Researcher: The target is the bacterial endoribonuclease YbeY: MKLVIQNVSGQRLPGKTSAILNKIFNKFFSKKLKEITVRFVSDRQMIELNGQFKNKKYSTDVLAFDSGDIAVCIDAAKRQCRELKHSLRRELLHLAVHGLLHIEGMSDDTEKKRELMNIKTEKLLDASASR

The starting minibinder is: QDIYAALFLALLGLIDLIVKIRAAEGEEMTEEEAVEEIPEEMRGMSIEEFIRLLERLLKAAKELGDEEAERQIERRLRYAKRKQQ

Computed backbone of the complex, before any changes:
């Protein structure tokens, strides 16, 4: 199945972000998931997604919809990668994979489930040899 | 609702088509202006009104030969029609 990756944020992605995300998708998700789009968005666009529609199922850094659409906020990733002291590319990939796991059926509505999802996400990133 | 957020997110991926359609109608606008107008236009739309918007965009995409836009719009039409039920 096909992954569509788009950057509508007005900001440049770190190099190889899309290529690595495609590899992760093809290796771990493409047999189960159909018609998926990951869009990188700005804070302004994310606020409009949350605020105007008044329904928030996920954090403001990533949203996933039953349409197969995933929004990843570049500005949130920039703030988070500074706090976590890892690359912007690593954080963007983490958020995108987090959205993919949500669509696949994992949840993070408790602290334990969030920790399990984070562990799975990091395993998939490491297994893809993401740099 | 999540439906409207998903469809708004989809329309962000169609901004260049929307700008082309507006220019053909004599309304030049930047992509930035289009991003600001779409949420306003969507506020208050029924799912039926949104389906009609997508059908208009599909017709325009076909006339322009924009195959990627056609595929994205057809996918969202299938989604919207499923949610109509």
């Amino acid at each position: 199945m096909k992954l569509v990756i788009q950057n509508v944020s007005g900001q440049r992605l770190p190099g190889k972000t899309s290529a690595i995300l495609n590899k992760i998708f093809n290796k771990f998700f493409s047999k189960k998931l159909k018609e998926i789009t990951v869009r990188f968005v700005s804070d302004r666009q994310m606020i409009e997604l949350n605020g105007q529609f008044k329904n928030k199922k996920y954090s403001t850094d990533v949203l996933a919809f039953d349409s197969g659409d995933i929004a990843v906020c570049i500005d949130a990733a920039k703030r988070q990668c500074r706090e976590l002291k890892h690359s912007l590319r690593r954080e963007l990939l983490h958020l995108a994979v987090h959205g993919l796991l949500h669509i696949e059926g994992m949840s993070d509505d408790t602290e334990k489930k969030r920790e399990l999802m984070n562990i799975k996400t990091e395993k998939l990133l490491d297994a893809s040899a993401s740099r | 609702q999540d439906i409207y957020a998903a469809l708004f997110l989809a329309l962000l991926g169609l901004i260049d088509l929307i700008v082309k359609i507006r220019a053909a109608e004599g309304e030049e606008m930047t992509e930035e202006e289009a991003v600001e107008e779409i949420p306003e236009e969507m506020r208050g739309m029924s799912i039926e009104e949104f389906i009609r918007l997508l059908e208009r965009l599909l017709k325009a995409a076909k006339e322009l030969g924009d195959e990627e836009a056609e595929r994205q719009i057809e996918r969202r039409l299938r989604y919207a029609k499923r949610k109509q039920q």

Modeller: All structures and outcomes here are computed, so they are plausible but untested by experiment.

Researcher: The first variant is Ala5Trp + Arg71Phe + Arg75Lys. Binder Ala5 rests against target Phe53 and Phe65, and Arg71 lies near the like-charged target Lys2. Arg75 forms a salt bridge with target Asp69 and hydrogen bonds to Thr37 and the backbone of Glu35, Ser67 and Gly68.

Modeller: The modelled interface deteriorates sharply, and the binder can no longer be placed reliably. Tryptophan may be too large for the space, and lysine cannot offer arginine's spread of hydrogen bonds, but no single mutation can be blamed.

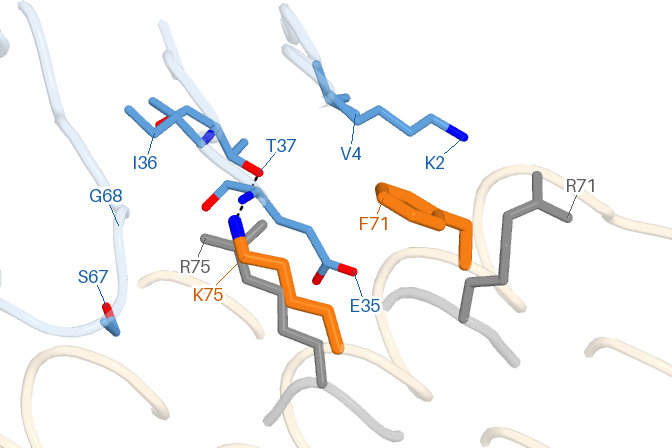
Arg75Lys and Arg71Phe with target Lys2, Glu35, Thr37, Ser67 and Gly68; old side chains are gray, new ones orange and target residues blue. Throughout, dashed lines are the polar contacts of just the one model drawn; the text follows the consensus of the predictions, so the two can differ.

Researcher: Back on the starting design, what about Gln1Leu + Ala5Val + Glu36Asp? Gln1 grazes target Phe53, Ala5 meets Phe53 and Phe65, and Glu36 lies against target Arg44 in a salt bridge.

Modeller: This is expected to be a much weaker binder. Leu1 still only grazes, Asp36 keeps the salt bridge, and Val5 additionally reaches target Leu49 and Tyr58. Binder Leu12, however, loses target Gln45. Valine, which is branched and less suited to helices than alanine, may shift the first helix.

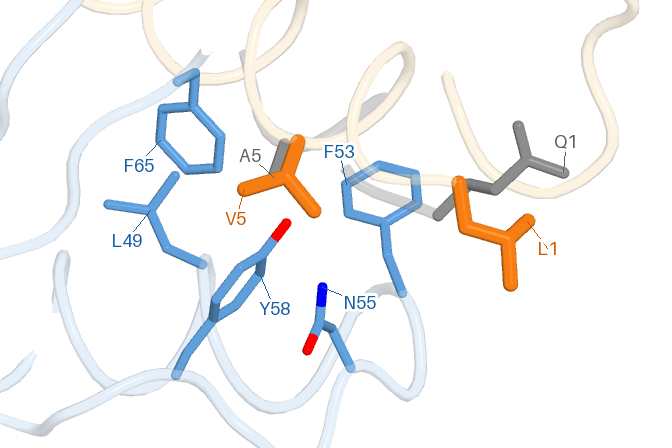
Ala5Val and Gln1Leu with target Leu49, Phe53, Tyr58 and Phe65.

Researcher: And Glu36Gln alone, at that salt bridge to target Arg44?

Modeller: The prediction is essentially unchanged, so the starting design stays. Neutral Gln36 only brushes Arg44. The salt bridge seems dispensable, which also makes Glu36Asp a less likely cause of the previous loss.

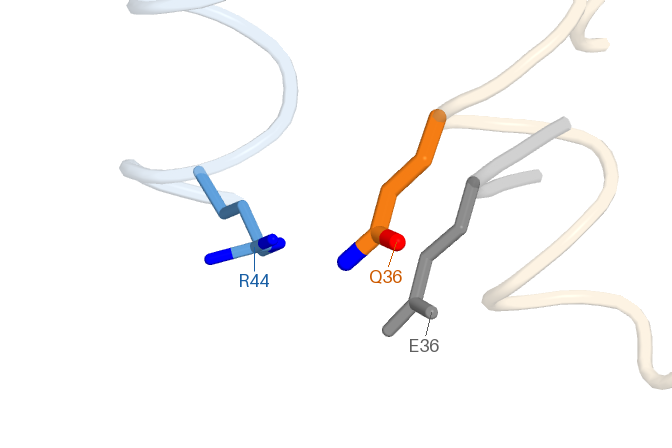
Glu36Gln with target Arg44.

Researcher: Next is Ile3Val + Pro39Ala + Leu53Phe. Binder Pro39 sits against target Glu48, while Ile3 and Leu53 have no lasting contact with the target.

Modeller: The modelled interface improves, and this becomes the current lead. Ala39 hardly reaches Glu48, and the other new residues stay off the target. Binder Leu9 gains contact with target Ile70, and binder Arg76 hydrogen-bonds to Thr37. Removing proline may relax the second helix, though the other mutations could equally help through the binder's fold.

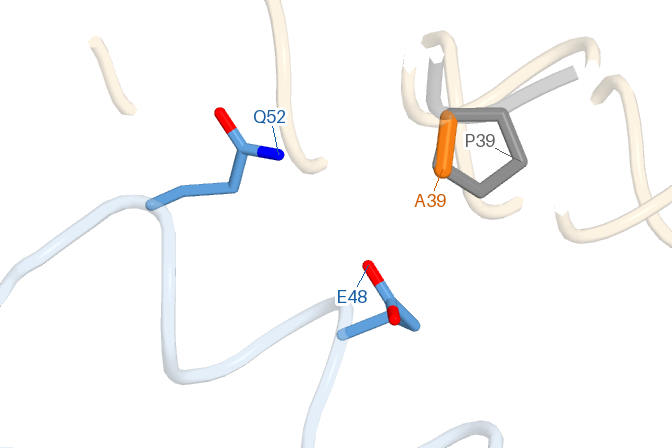
Pro39Ala with target Glu48 and Gln52.

Researcher: What does Phe50Val do on top of that? Phe50, in the binder's third helix, makes no steady target contact.

Modeller: It gives what is expected to be a stronger binder, and is carried forward. Val50 is also away from the target, but binder Ala39 now settles against target Glu48 and makes a backbone hydrogen bond to Gln52. The smaller side chain probably lets the helices rearrange, bringing the second one closer.

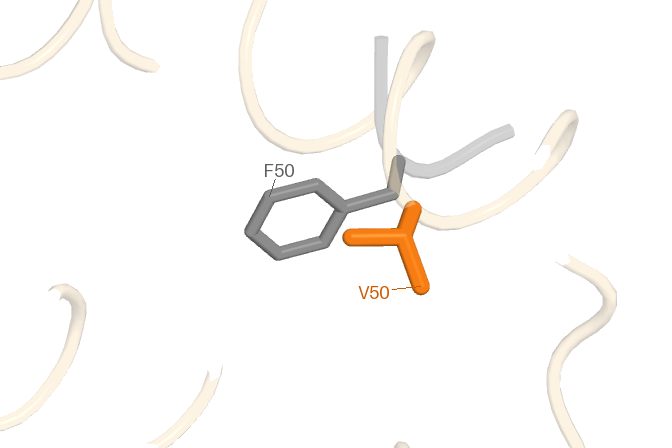
Phe50Val, with no target residue close enough to draw.

Researcher: Now Leu12Phe + Met42Tyr + Arg76Lys. Leu12 contacts target Gln45, and Met42 skims Gln52. Arg76 bonds to target Thr37 and Asp69, close to the positive Arg39.

Modeller: The modelled interface deteriorates badly. Phe12 adds target Val41, Tyr42 leans on Gln52, and Lys76 keeps only the Asp69 salt bridge. Elsewhere, binder Arg75 trades its salt bridge with Asp69 for one with Glu35, and Leu9 loses its backbone hydrogen bond to target Arg39. The larger rings may push the binder out of position.

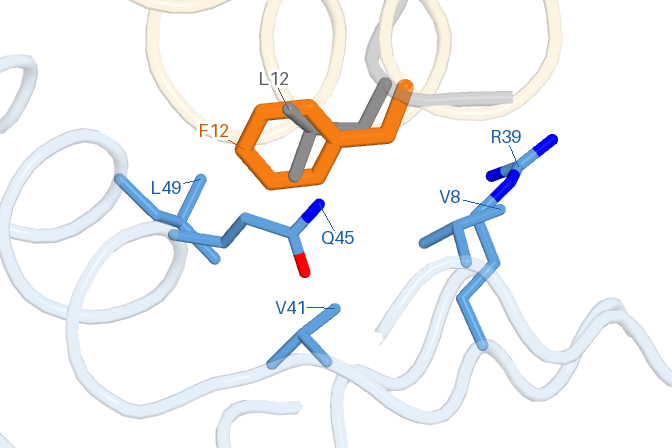
Leu12Phe with target Val8, Arg39, Val41, Gln45 and Leu49.

Researcher: How about Gln1Ser + Asp2Pro + Ile47Leu + Arg76His? Gln1 now grazes target Tyr58, Asp2 lies on Phe53, and Ile47 is off the interface. Arg76 still engages target Thr37 and Asp69 beside Arg39.

Modeller: Here the modelled interface improves, and these mutations all join the current lead. Ser1 makes backbone hydrogen bonds with target Phe53 and Asn55, Pro2 lightly meets Asn55 and Phe65, and Leu47 stays clear. His76 rests on Asp69 and hydrogen-bonds to it, while binder Gln72 gains bonds to Thr37 and Arg39. Mostly neutral histidine plausibly satisfies Asp69 without repelling Arg39, and proline suits the start of a helix. Their contributions cannot be separated.

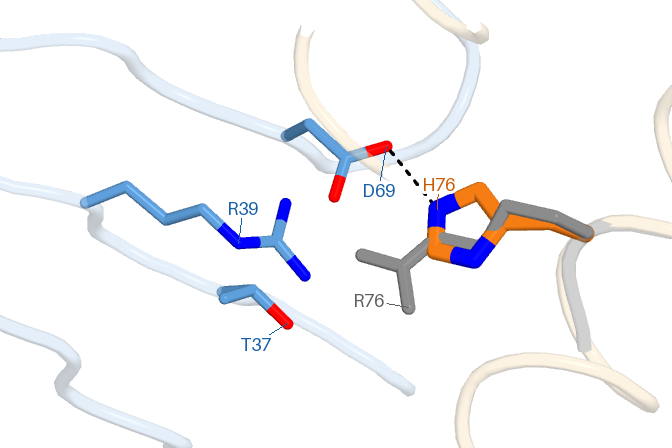
Arg76His with target Thr37, Arg39 and Asp69.

Researcher: Then comes Asp16Pro + Met29Leu + Lys59Arg. None of these binder residues has a persistent target contact.

Modeller: Predicted binding holds about level, and the current lead stays. The replacements do not engage the target either. Proline can disrupt a helix, but no net cost shows here.

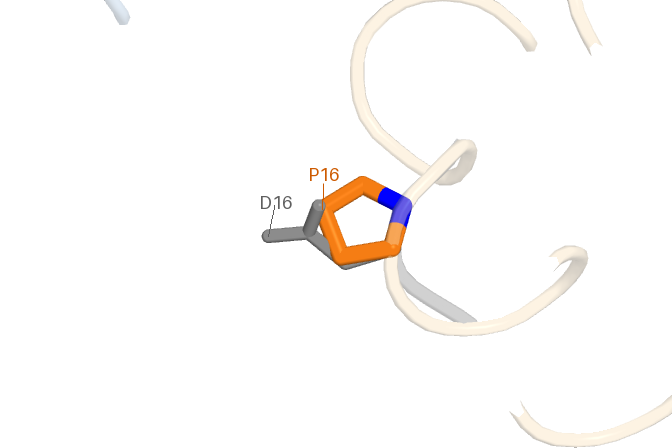
Asp16Pro, with no target residue near enough to show.

Researcher: What of Ser1Gly + Ala6Lys + Met42Phe? Ser1 has its backbone bonds to target Phe53 and Asn55, Ala6 sits on Phe65, and Met42 brushes Gln52 and Phe53.

Modeller: A far weaker binder is expected. Gly1 bonds to the backbone of target Gln52 instead, and Phe42 lies against that residue. Lys6 stretches past Phe65 to Ser67 and forms a salt bridge with Asp69. Meanwhile, binder Gln72 and Arg75 both lose their bonds to target Thr37, and Gln72 also loses Arg39. Lysine may be intruding on the fourth helix's polar network, although an aromatic at binder position 42 has now featured in two large losses.

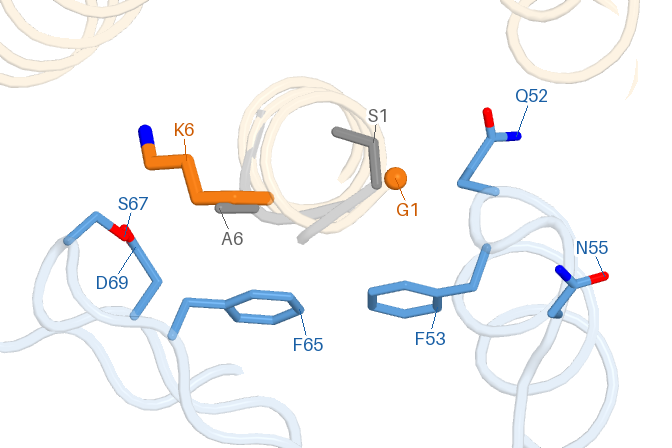
Ala6Lys and Ser1Gly with target Gln52, Phe53, Phe65, Ser67 and Asp69.

Researcher: Take Leu12Ser by itself, where leucine lies against target Gln45.

Modeller: That alone makes the modelled interface deteriorate steeply. Ser12 loses Gln45 and only just reaches target Val8 and Arg39. A small polar group probably leaves unfilled the space that leucine's hydrophobic side chain covers.

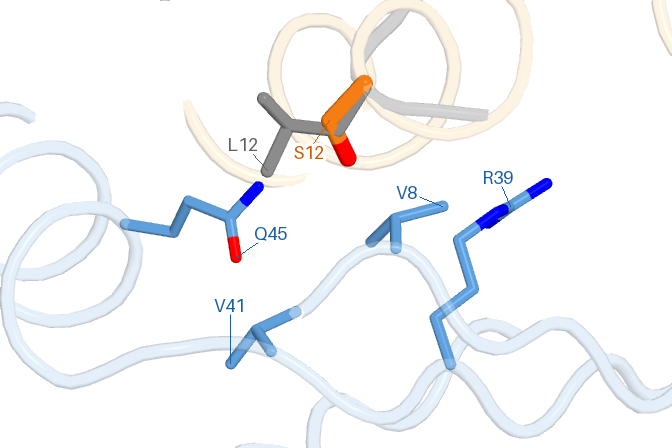
Leu12Ser with target Val8, Arg39, Val41 and Gln45.

Researcher: And Pro2Arg + Tyr4Asp + Leu12Val + Glu68Asn? Pro2 skims target Asn55 and Phe65, Tyr4 rests on Phe53, Leu12 meets Gln45, and Glu68 grazes Val4.

Modeller: The expected result is a much weaker binder. Arg2 lies on target Phe65 and bonds to the Ala64 backbone, but Asp4 gives up Phe53, as does the backbone of binder Ser1. Val12 contacts target Val8 instead of Gln45, and Asn68 has no stable partner. Losing the aromatic contact and shortening position 12 are both plausible costs.

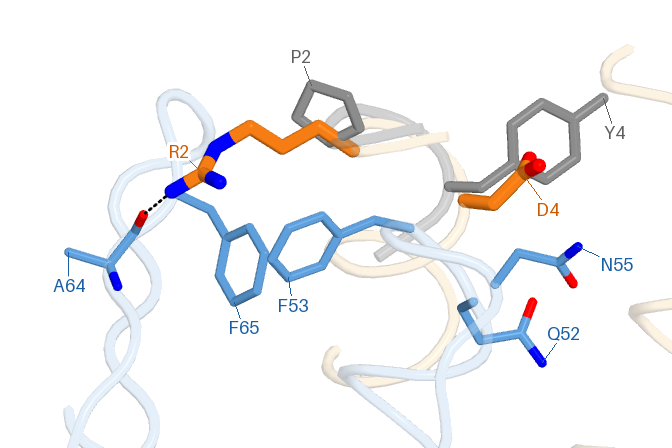
Pro2Arg and Tyr4Asp with target Gln52, Phe53, Ala64 and Phe65.

Researcher: How does Leu12His + Ala39Gly + Glu68Gln fare? Leu12 contacts target Gln45, Ala39 has its backbone bond to Gln52, and Glu68 is just within reach of Val4.

Modeller: The modelled interface deteriorates by a wide margin. His12 touches target Val8 and Gln45, and Gln68 still grazes Val4. Gly39 loses contact, and binder Glu36 loses its salt bridge to Arg44. Flexible glycine may loosen the second helix. Histidine, like phenylalanine, reaches Gln45 in a variant that still fares poorly, hinting that leucine's shape matters as well as its reach.

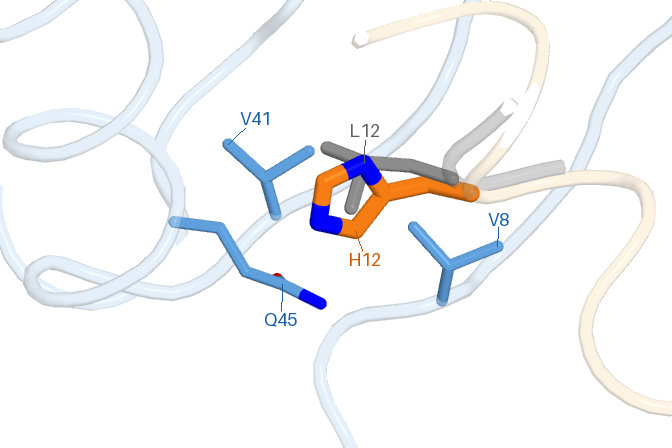
Leu12His with target Val8, Val41 and Gln45.

Researcher: What about Lys59Arg on its own? Lys59 is in the third helix, without a steady target partner.

Modeller: There is no appreciable change in the prediction. Arg59 keeps the positive charge and likewise stays off the target.

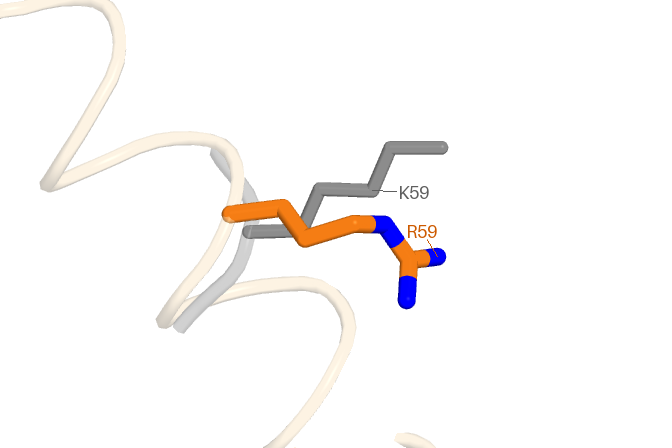
Lys59Arg, with no target residue in drawing range.

Researcher: And Met29Leu alone, in a binder loop that has no steady contact at this position?

Modeller: The modelled interface is about as good as before, so this is not adopted either. Leu29 makes no new contact, and one hydrophobic residue apparently serves as well as the other.

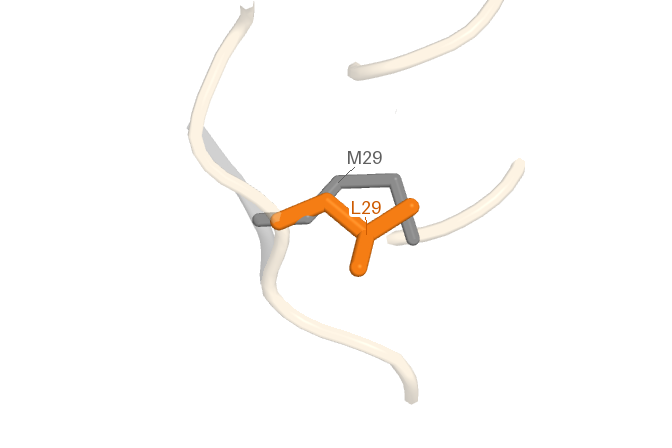
Met29Leu, with no target residue close enough to appear.

Researcher: Consider Pro2Ile + Arg43Lys + Gln84Ala. Pro2 lightly touches target Asn55 and Phe65. Arg43 forms a salt bridge with target Glu48 and lies along Gln52, while Gln84 has no regular contact.

Modeller: Expected binding is much the same, and the current lead stands. Ile2 settles on target Phe53, while binder Ser1 loses its backbone bond there. Lys43 drops the salt bridge and merely brushes Gly51, and Ala84 stays clear. Either the new hydrophobic contact offsets the losses, or those polar contacts contribute little.

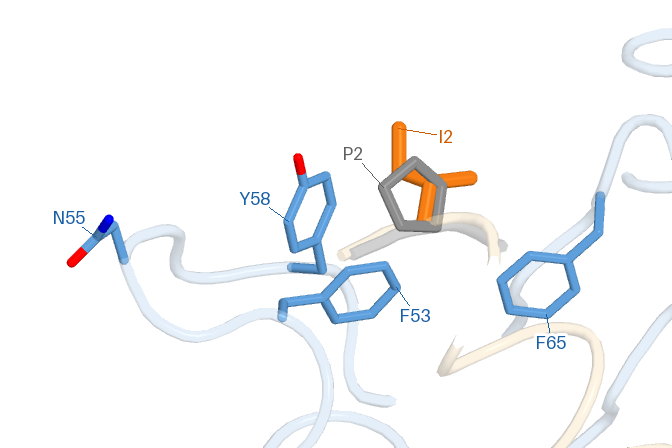
Pro2Ile with target Phe53, Asn55, Tyr58 and Phe65.

Researcher: What happens with Ala10Ile? Ala10, in the first helix, only grazes target Arg39.

Modeller: The modelled interface deteriorates markedly. Ile10 makes just faint contact with target Arg39 and Asp69, while binder Gln72 loses its bond to Arg39 and His76 no longer rests on Asp69. The branched side chain probably crowds this polar network without adding useful packing.

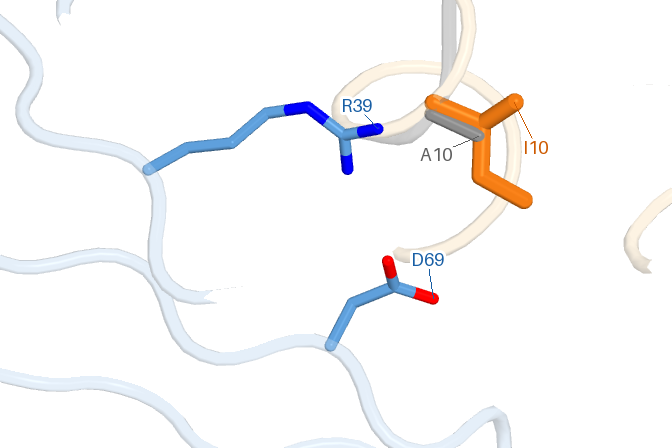
Ala10Ile with target Arg39 and Asp69.

Researcher: Which design comes out best overall?

Modeller: The current lead, carrying Gln1Ser + Asp2Pro + Ile3Val + Pro39Ala + Ile47Leu + Phe50Val + Leu53Phe + Arg76His. Its interface is confidently modelled, and it is expected to be a far stronger binder than the start. Its sequence is: SPVYAALFLALLGLIDLIVKIRAAEGEEMTEEEAVEEIAEEMRGMSLEEVIRFLERLLKAAKELGDEEAERQIERHLRYAKRKQQ

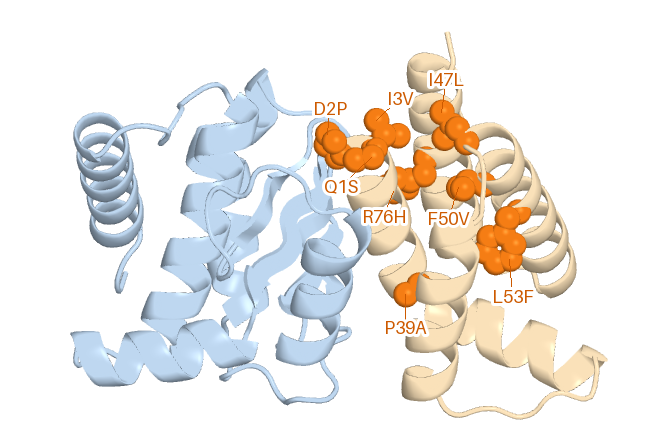
The final complex, with the target pale blue, the binder pale orange and side chains that differ from the start as orange spheres.

Researcher: So what does this target want from a binder?

Modeller: The predictions favor a closely fitting first helix over target Leu49, Phe53 and Phe65. That means small alanines at binder positions 5, 6 and 10, with Tyr4, Phe8 and Leu9 supplying aromatic and hydrophobic packing, and Leu12 against target Gln45. The single mutations at positions 10 and 12 give the firmest evidence.

They also favor a polar fourth helix, with binder Gln72, Arg75 and His76 bonding around target Thr37, Arg39 and Asp69. Binder Arg78 pairs with target Glu35, and Tyr79 and Lys83 with Asp66, though these are never varied. The second helix's salt bridges seem more negotiable, and the smaller Val50 appears to help that helix approach target Gln52.

The predictions argue against bulk at binder position 10 and a small polar residue at 12. Less certainly, they disfavor other replacements of Leu12, larger residues at 5 and 6, aromatics at 42, glycine at 39 and lysine at 75 or 76.